The target is a DUF192 domain-containing protein from Clostridia: MKIINATKQQVICTEISIADTFIRRFLGLMGKKEIPPGKGLIITPCNSIHTFFMRMPLDIIFIDKNNIALHVIENLQPWRISPVILNARSVIEVPSGTVKKTGTTQGDRLEIV

The starting binder is an antibody Fv: VH: EVKLEESGGGLVQPGGSMKLSCVASRFPLKYLLINWVRQSPEKGLEWVAQIYNKNFDYATHYAESVKGRFTISRDDSKSSVYLQMNNLRAEDTGIYYCTGILFKNWGQGTLVTVSA VL: DIVMTQAAPSVPVTPGESVSISCRSSKSLVKEGGINLLYWFLQRPGQSPQLLIYRADRRASGVPDRFSGSGSGTAFTLRISRVEAEDVGVYYCMQSATDRYTFGAGTKLELK

Predicted complex (target, then binder):
């Protein structure tokens, strides 16, 4: 599965995992410590994340139920907690730099395809 | 919204070669992933090839039916994607379309006829 | 490669009726999160293909709500409510579950 920025017509990532249970959301990236280039993680339901135990910075995209980007955090360092984003339904975690390379901003429509 | 235009089709003999072009306008090609899809009366629509952008090292994928004979490439400075078709066969006859990653924006197509 | 099967090569319909078009895949198209990687396209005579449905049940922008998609795994259906003359054409399903996309053979919708 891929995540596409449909507004910018950019590929965000080509392989995604979905963390959609409490245990999978809790285990998220804690055990893996990094996200390889071209890969990503969707955490759902989710409106706030932490990077405890990560070994790499991440780019974070908060999306609503319609896959509209509500908030974007670039280069969130390990051992940090994000703000709570009201109305966020899911969070996309990708390698640092992905948001800049794709031009992804608040208001962009994303597609999982 | 991006506009895609195909060109380069025509009549070619079996075993011959032909190069198709897909020109993007109204949006920079360098951001896009492009697919080629062909249509024939016998088989209908058939996906042929795709090419990624620079962010993914211009990765390519091919349908099994054309692998080894067709090469997809791009020149972002010319806003163009190409399909080099070699060792053409009668079953390669059809209308060739280029389209984006979401299969939403399509060109008008260019006809390729492979006949003796 | 995944084989996509549209068993009906054509379906006759009277304007105003509803119709369903079937598509089956040789392998499951469902991915994580219950997401089915299936597209539906319409090609009207003399026109380029038009995207109708993605992810099996999501309408593309600008597609009338009388078009709907359903199904999961290996069996999928496109439903067209209150068929209009402009709906005449060939309907294709396509899978994107692998990097080598494949289409069904198409189902032609014909007005009686």
């Amino acid at each position: 599965m891929k995540i596409i920025n449909a507004t910018k017509q950019q590929v965000i990532c080509t392989e995604i995992s979905i963390a959609d249970t409490f245990i999978r959301r809790f285990l998220g990236l804690m055990g893996k410590k990094e996200i390889p280039p071209g890969k990503g993680l969707i955490i759902t339901p989710c409106n706030s994340i932490h990077t405890f135990f990560m070994r790499m910075p991440l780019d974070i995209i908060f999306i609503d139920k319609n896959n509209i980007a509500l908030h974007v955090i670039e280069n969130l360092q390990p051992w940090r907690i994000s703000p709570v984003i009201l109305n966020a339904r899911s969070v996309i975690e990708v390698p640092s730099g992905t948001v800049k390379k794709t031009g992804t901003t608040q208001g962009d429509r994303l597609e999982i395809v | 919204e991006v506009k895609l235009e195909e060109s380069g089709g025509g009549l070619v003999q079996p075993g011959g070669s032909m190069k198709l072009s897909c020109v993007a306008s109204r949006f920079p090609l360098k951001y896009l992933l492009i697919n080629w899809v062909r249509q024939s009366p016998e088989k209908g629509l058939e996906w042929v090839a795709q090419i990624y952008n620079k962010n993914f090292d211009y990765a390519t994928h091919y349908a099994e039916s054309v692998k080894g004979r067709f090469t997809i490439s791009r020149d972002d400075s010319k806003s163009s994607v190409y399909l080099q078709m070699n060792n053409l066969r009668a079953e390669d006859t059809g209308i060739y379309y280029c389209t984006g990653i979401l299969f939403k924006n399509w060109g008008q197509g260019t006809l390729v006829t492979v006949s003796a | 490669d995944i084989v996509m099967t549209q068993a009906a090569p054509s379906v006759p319909v009277t304007p105003g009726e509803s119709v369903s078009i079937s598509c089956r895949s040789s392998k499951s198209l469902v991915k994580e999160g219950g997401i089915n990687l299936l597209y539906w396209f319409l090609q009207r005579p003399g026109q380029s293909p038009q995207l109708l449905i993605y992810r099996a049940d999501r309408r593309a922008s600008g597609v009338p709500d009388r078009f709907s998609g359903s199904g999961s795994g290996t069996a999928f259906t496109l439903r067209i409510s209150r068929v209009e003359a402009e709906d005449v054409g060939v309907y294709y399903c396509m899978q994107s579950a692998t990097d080598r996309y494949t289409f069904g053979a198409g189902t032609k919708l014909e007005l009686k």

Binder residues carry H: or L: for the heavy or light chain, and target residues have no prefix. Numbering is sequential along each chain. All structures and binding effects here are inferred by computation rather than observed.

At the starting site, CDR-H1 lies along Lys8 to Val11, CDR-H2 reaches Gln10, Val11, Thr14 and Lys101, and CDR-H3 covers the nonpolar Ile4, Ala6 and Val113. The light chain meets Met1, Ser17, Ile18, Glu111 and Val113. Each variant is built on the incumbent, the best design so far.

## Variant 1

For this binder, H:N105E is predicted to be roughly binding-neutral. H:Asn105 in CDR-H3 has no steady target contact, and glutamate only grazes Gln9, so the new charge seems to find no partner. The starting design remains the incumbent.

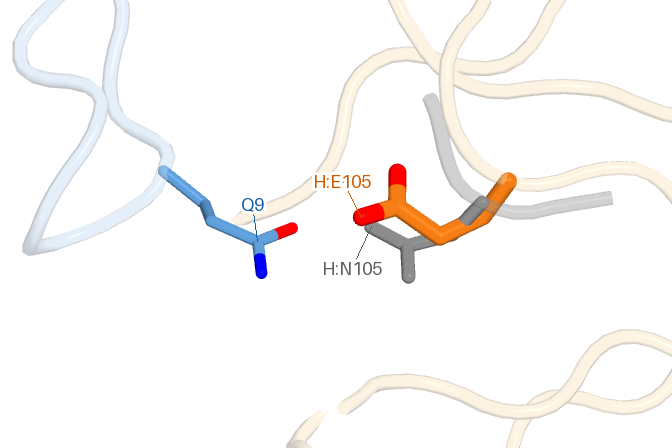
H:N105E near Gln9, with the old side chain gray, the new one orange and target residues blue. Dashes in these pictures mark polar contacts in a single prediction; only those that persist from model to model count as bonds in the text.

## Variant 2

L:G33K with L:R55G probably impairs binding severely. L:Gly33 in CDR-L1 only brushes Ile18 and Asp20, as L:Arg55 in CDR-L2 does Asn67 and Ile112, yet the variant cannot be placed reliably. Such light contacts explain little, though removing one glycine and adding another could alter loop shape. Neither mutation is kept.

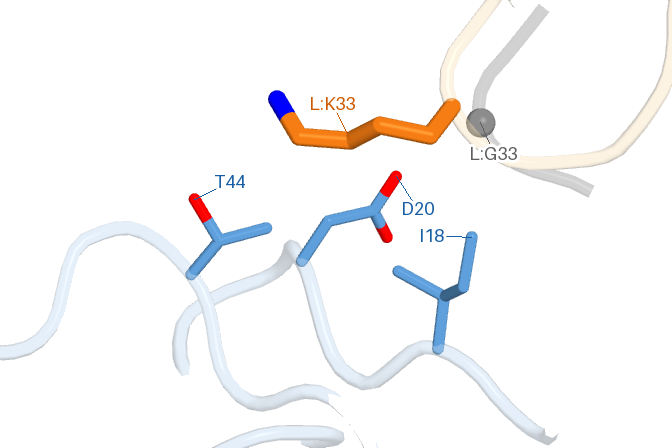
L:G33K with Ile18, Asp20 and Thr44.

## Variant 3

Mutations H:I101W and L:E32L; predicted standing against the incumbent: far below it. H:Ile101 in CDR-H3 rests on Ile4, while L:Glu32 in CDR-L1 lies against Ser17 and Ile18 and hydrogen-bonds to the Ile18 backbone. No dependable pose emerges. Crowding by tryptophan or loss of that bond could be responsible, and the pair is dropped.

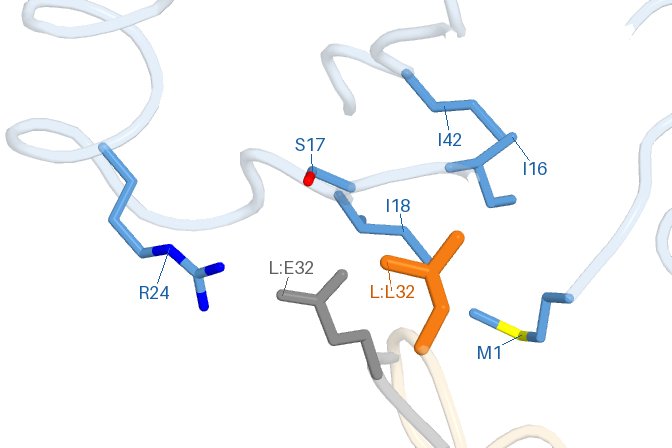
L:E32L with Ser17, Ile18 and Arg24, the variant laid onto the earlier design's pose.

## Variant 4

The short version for L:E32L alone: likely much worse binding. Again the pose is uncertain, plausibly because leucine cannot accept the hydrogen bond from the Ile18 backbone. This mutation suffices for a large predicted loss, leaving the effect of tryptophan in variant 3 unresolved. L:Glu32 stays.

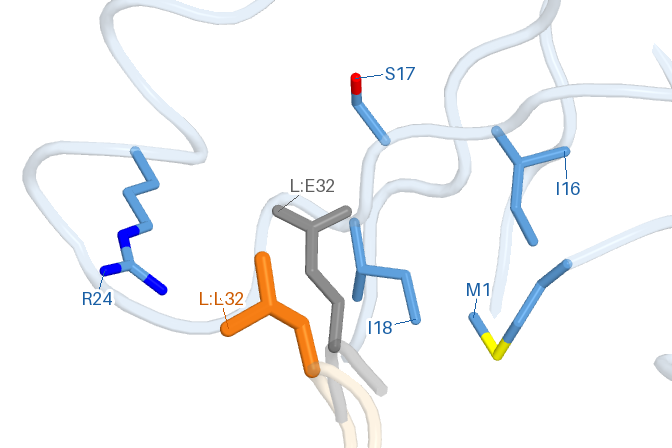
L:E32L with Met1, Ser17, Ile18 and Arg24.

## Variant 5

So, H:I101S versus the incumbent: the variant is predicted to bind tighter. Serine scarcely reaches Ile4, where isoleucine packs, but CDR-H2 gains contacts: H:Tyr52 with Lys2 and H:Phe56 with Cys13. A smaller side chain may let the neighboring loop settle closer. This variant becomes the incumbent.

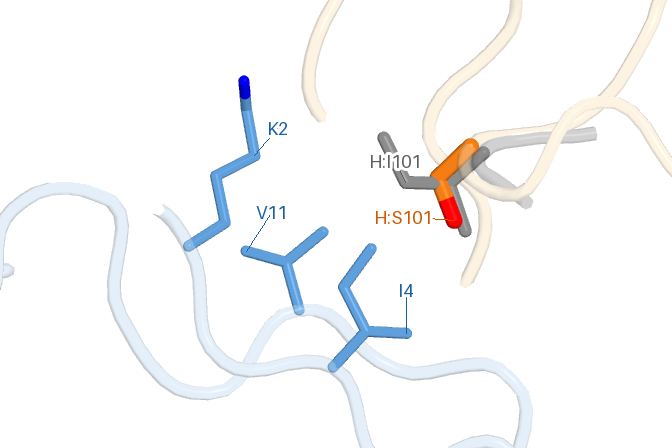
H:I101S with Lys2, Ile4 and Val11.

## Variant 6

For this binder, H:L102R with L:Y39G is predicted to hinder binding greatly. H:Leu102 in CDR-H3 covers Ile4, Ala6 and Val113, and L:Tyr39 in CDR-L1 skims Val113. The variant has no reliable pose. Arginine would bring charge onto a nonpolar patch, and glycine could remove structural support, but their effects are not separated. Both are discarded.

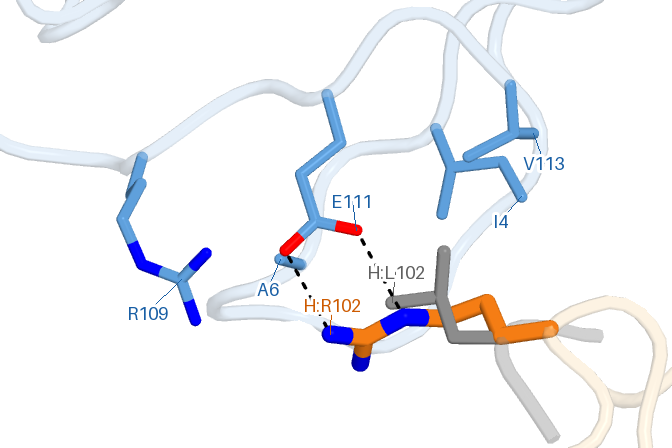
H:L102R with Ile4, Ala6, Arg109, Glu111 and Val113.

## Variant 7

H:F56N with L:R55Y probably impairs binding. In the incumbent, H:Phe56 spans Val11, Cys13 and Thr14, and L:Arg55 hydrogen-bonds to the Ile112 backbone. The variant sits differently, with H:Asn56 hydrogen-bonded to Asp108 and L:Tyr55 against Ile4. These contacts apparently do not repay the lost ring packing and backbone bond, and the incumbent stands.

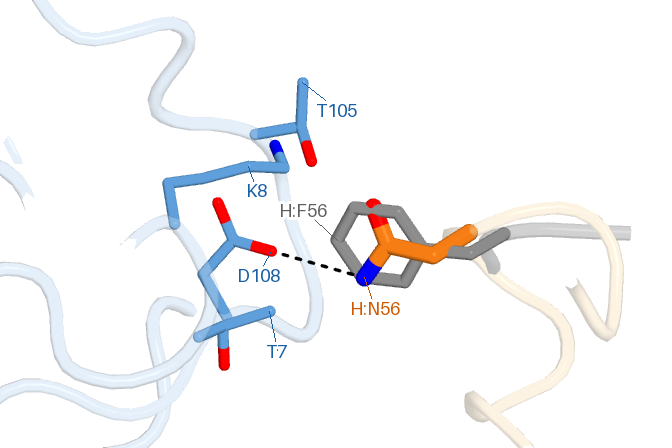
H:F56N with Thr7, Lys8, Thr105 and Asp108, the old binder laid onto the new pose.

## Variant 8

Mutations H:Y31N and H:S101V; predicted standing against the incumbent: ahead of it. In CDR-H1, asparagine keeps tyrosine's contact with Gln10 and adds a hydrogen bond, as suits two amides. Valine restores packing against Ile4 with less bulk than isoleucine. H:Phe27 regains Lys8 and H:Asn53 its bond to Gln10, although H:Lys104 nears the like-charged Arg109. Neither mutation can be credited alone, and both carry forward.

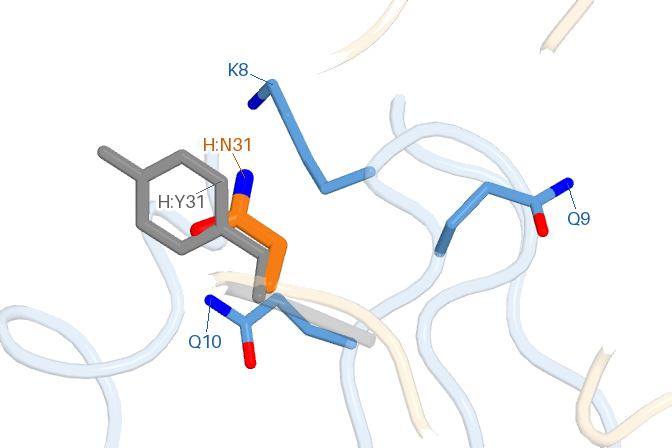
H:Y31N with Lys8, Gln9 and Gln10.

## Variant 9

The short version for L:R55P: likely far worse binding. Arginine only brushes Asn67 and Ile112 in this incumbent, and proline makes no steady contact. Meanwhile H:Leu102 picks up Glu111 and L:Tyr54 picks up Val113. The contacts do not explain so large a drop; proline may distort CDR-L2. L:Arg55 stays.

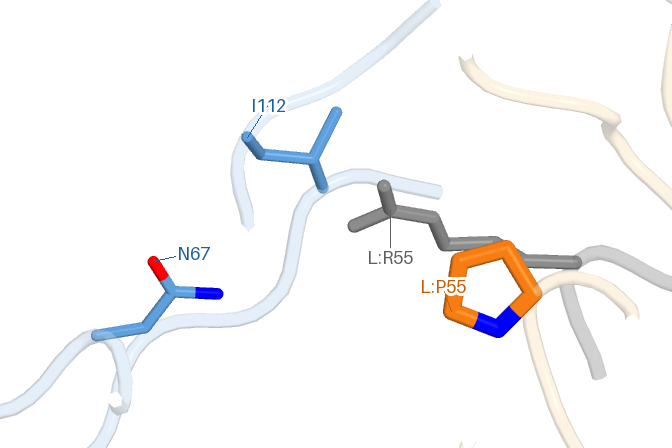
L:R55P with Asn67 and Ile112.

## Variant 10

So, H:L33M with H:V101I versus the incumbent: the variant is expected to bind more weakly. Methionine in CDR-H1 keeps leucine's contact with Val11, and isoleucine keeps valine's with Ile4. L:Asp99 gains a salt bridge to Lys2, but H:Tyr52 loses Lys2 and H:Phe56 loses Cys13. Those two contacts appear when isoleucine leaves in variant 5, suggesting it holds CDR-H2 away, though methionine may contribute. Neither is kept.

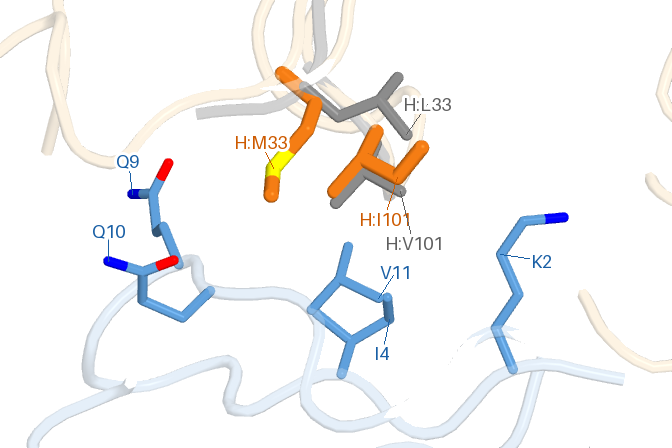
H:V101I and H:L33M with Lys2, Ile4 and Val11.

## Variant 11

For this binder, L:K31T with L:L37I is predicted to hinder binding sharply. Both CDR-L1 positions still meet Met1, and L:Ile37 retains Val113. Farther off, H:Phe27 loses Lys8 and H:Phe56 loses Cys13. Two beta-branched side chains might shift the fit, but the local contacts give no clear explanation. The incumbent stands.

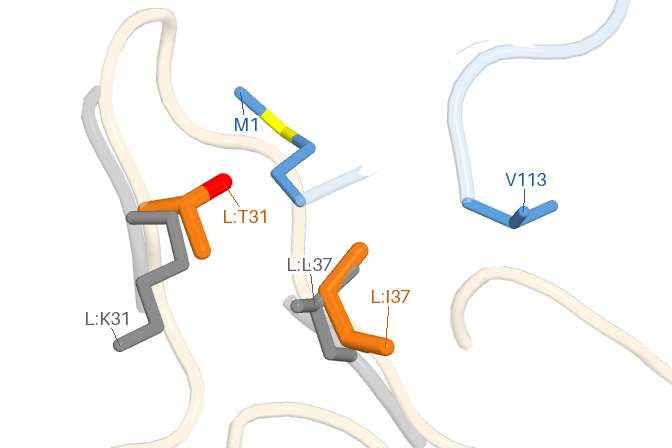
L:L37I and L:K31T with Met1 and Val113.

## Variant 12

H:F56G with H:L102W probably weakens binding. Glycine trades the ring's packing across Val11, Cys13 and Thr14 for a faint touch on Thr14. Tryptophan keeps leucine's partners and adds Glu111. H:Val2 gains a backbone hydrogen bond to Gln9 and H:Leu33 reaches Lys2 and Thr14, but H:Leu32 loses Gln9, H:Asn53 loses Gln10 and H:Val101 loses Ile4. The missing ring or the added bulk could be at fault, and both mutations are dropped.

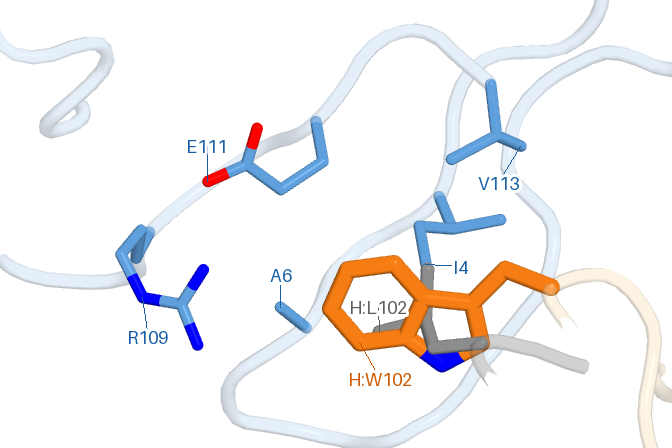
H:L102W with Ile4, Ala6, Glu111 and Val113.

## Variant 13

Mutations H:N31Y and H:Y52E; predicted standing against the incumbent: far behind it. H:Tyr31 touches Gln10 without asparagine's hydrogen bond. H:Glu52 hardly reaches Lys2 and Thr14, where tyrosine packs, suggesting that a charge complementary to Lys2 does not replace the ring. H:Val101 gains Lys2, but H:Leu32 loses Gln9, and hydrogen bonds from H:Asn53 to Gln10 and L:Tyr101 to Lys2 disappear. Neither mutation carries forward.

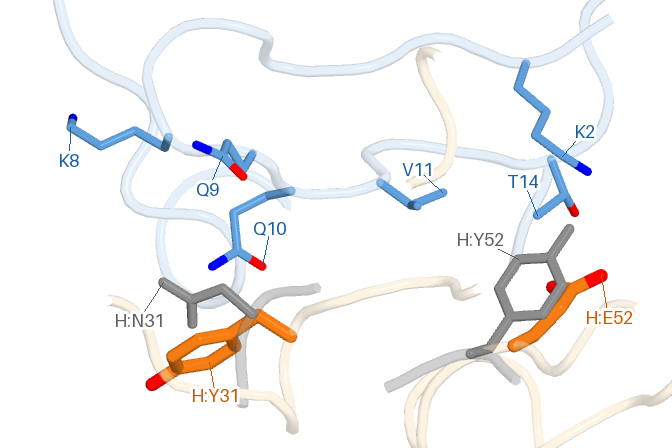
H:N31Y and H:Y52E with Lys2, Gln10 and Thr14.

## Variant 14

The short version for H:L29F with H:L32P: likely better binding. H:Leu29 in CDR-H1 has no steady contact, whereas phenylalanine nestles among Lys8, Gln10, Lys101, Thr102 and Gly103. Proline only skims Gln9 and Gln10, giving up leucine's packing against Gln9, but may shape the loop to present the ring. H:Pro28 takes over Lys8 from H:Phe27, a backbone hydrogen bond from H:Lys30 replaces H:Asn31's contacts with Gln10, and L:Ile35 gains Ile112. Both mutations are kept, their contributions unseparated.

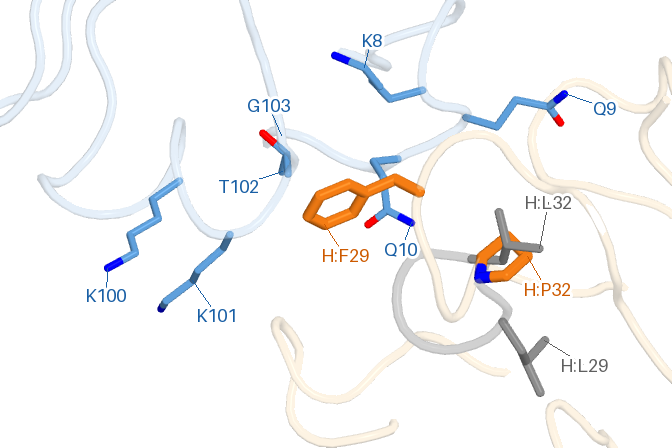
H:L29F and H:L32P with Lys8 to Gln10 and Lys100 to Gly103, the old binder laid onto the new pose.

## The resulting design

The best design is variant 14, carrying H:L29F, H:Y31N, H:L32P and H:I101V: VH: EVKLEESGGGLVQPGGSMKLSCVASRFPFKNPLINWVRQSPEKGLEWVAQIYNKNFDYATHYAESVKGRFTISRDDSKSSVYLQMNNLRAEDTGIYYCTGVLFKNWGQGTLVTVSA VL: DIVMTQAAPSVPVTPGESVSISCRSSKSLVKEGGINLLYWFLQRPGQSPQLLIYRADRRASGVPDRFSGSGSGTAFTLRISRVEAEDVGVYYCMQSATDRYTFGAGTKLELK

It is predicted to bind far better than the start, with a confidently modelled interface.

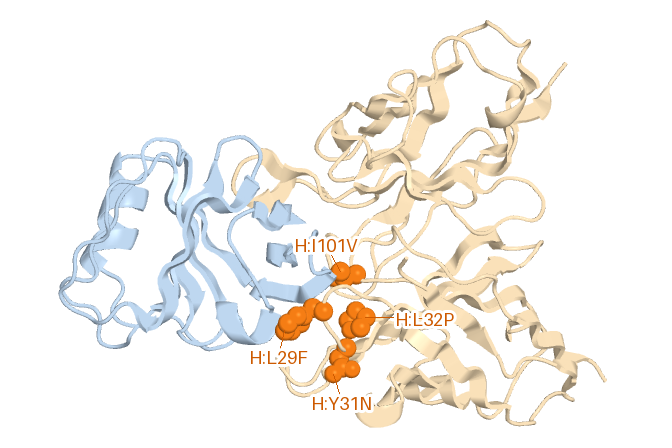
The whole final complex, target pale blue and binder pale orange, with side chains that differ from the start as orange spheres.

## What this target wants

The predictions favor aromatic rings at H:Phe29, between Lys8 and the Lys101 region, and at H:Tyr52 and H:Phe56, over Val11 and Thr14. They favor nonpolar H:Leu102 on Ile4, Ala6 and Val113, beside something smaller than isoleucine at H:101.

Polar contacts complete the modelled interface. L:Glu32 bonds to the Ile18 backbone and pairs with Arg24, H:Asn53 and the H:Lys30 backbone hold Gln10, and L:Asp99 and L:Tyr101 engage Lys2.

The clearest things to avoid are leucine at L:32 and proline at L:55, each tested alone. With less certainty, because the mutations come in pairs, the predictions also favor keeping H:Pro32 alongside H:Phe29, retaining L:Lys31 and L:Leu37 against Met1, and avoiding charge at H:102 or removal of the CDR-H2 rings.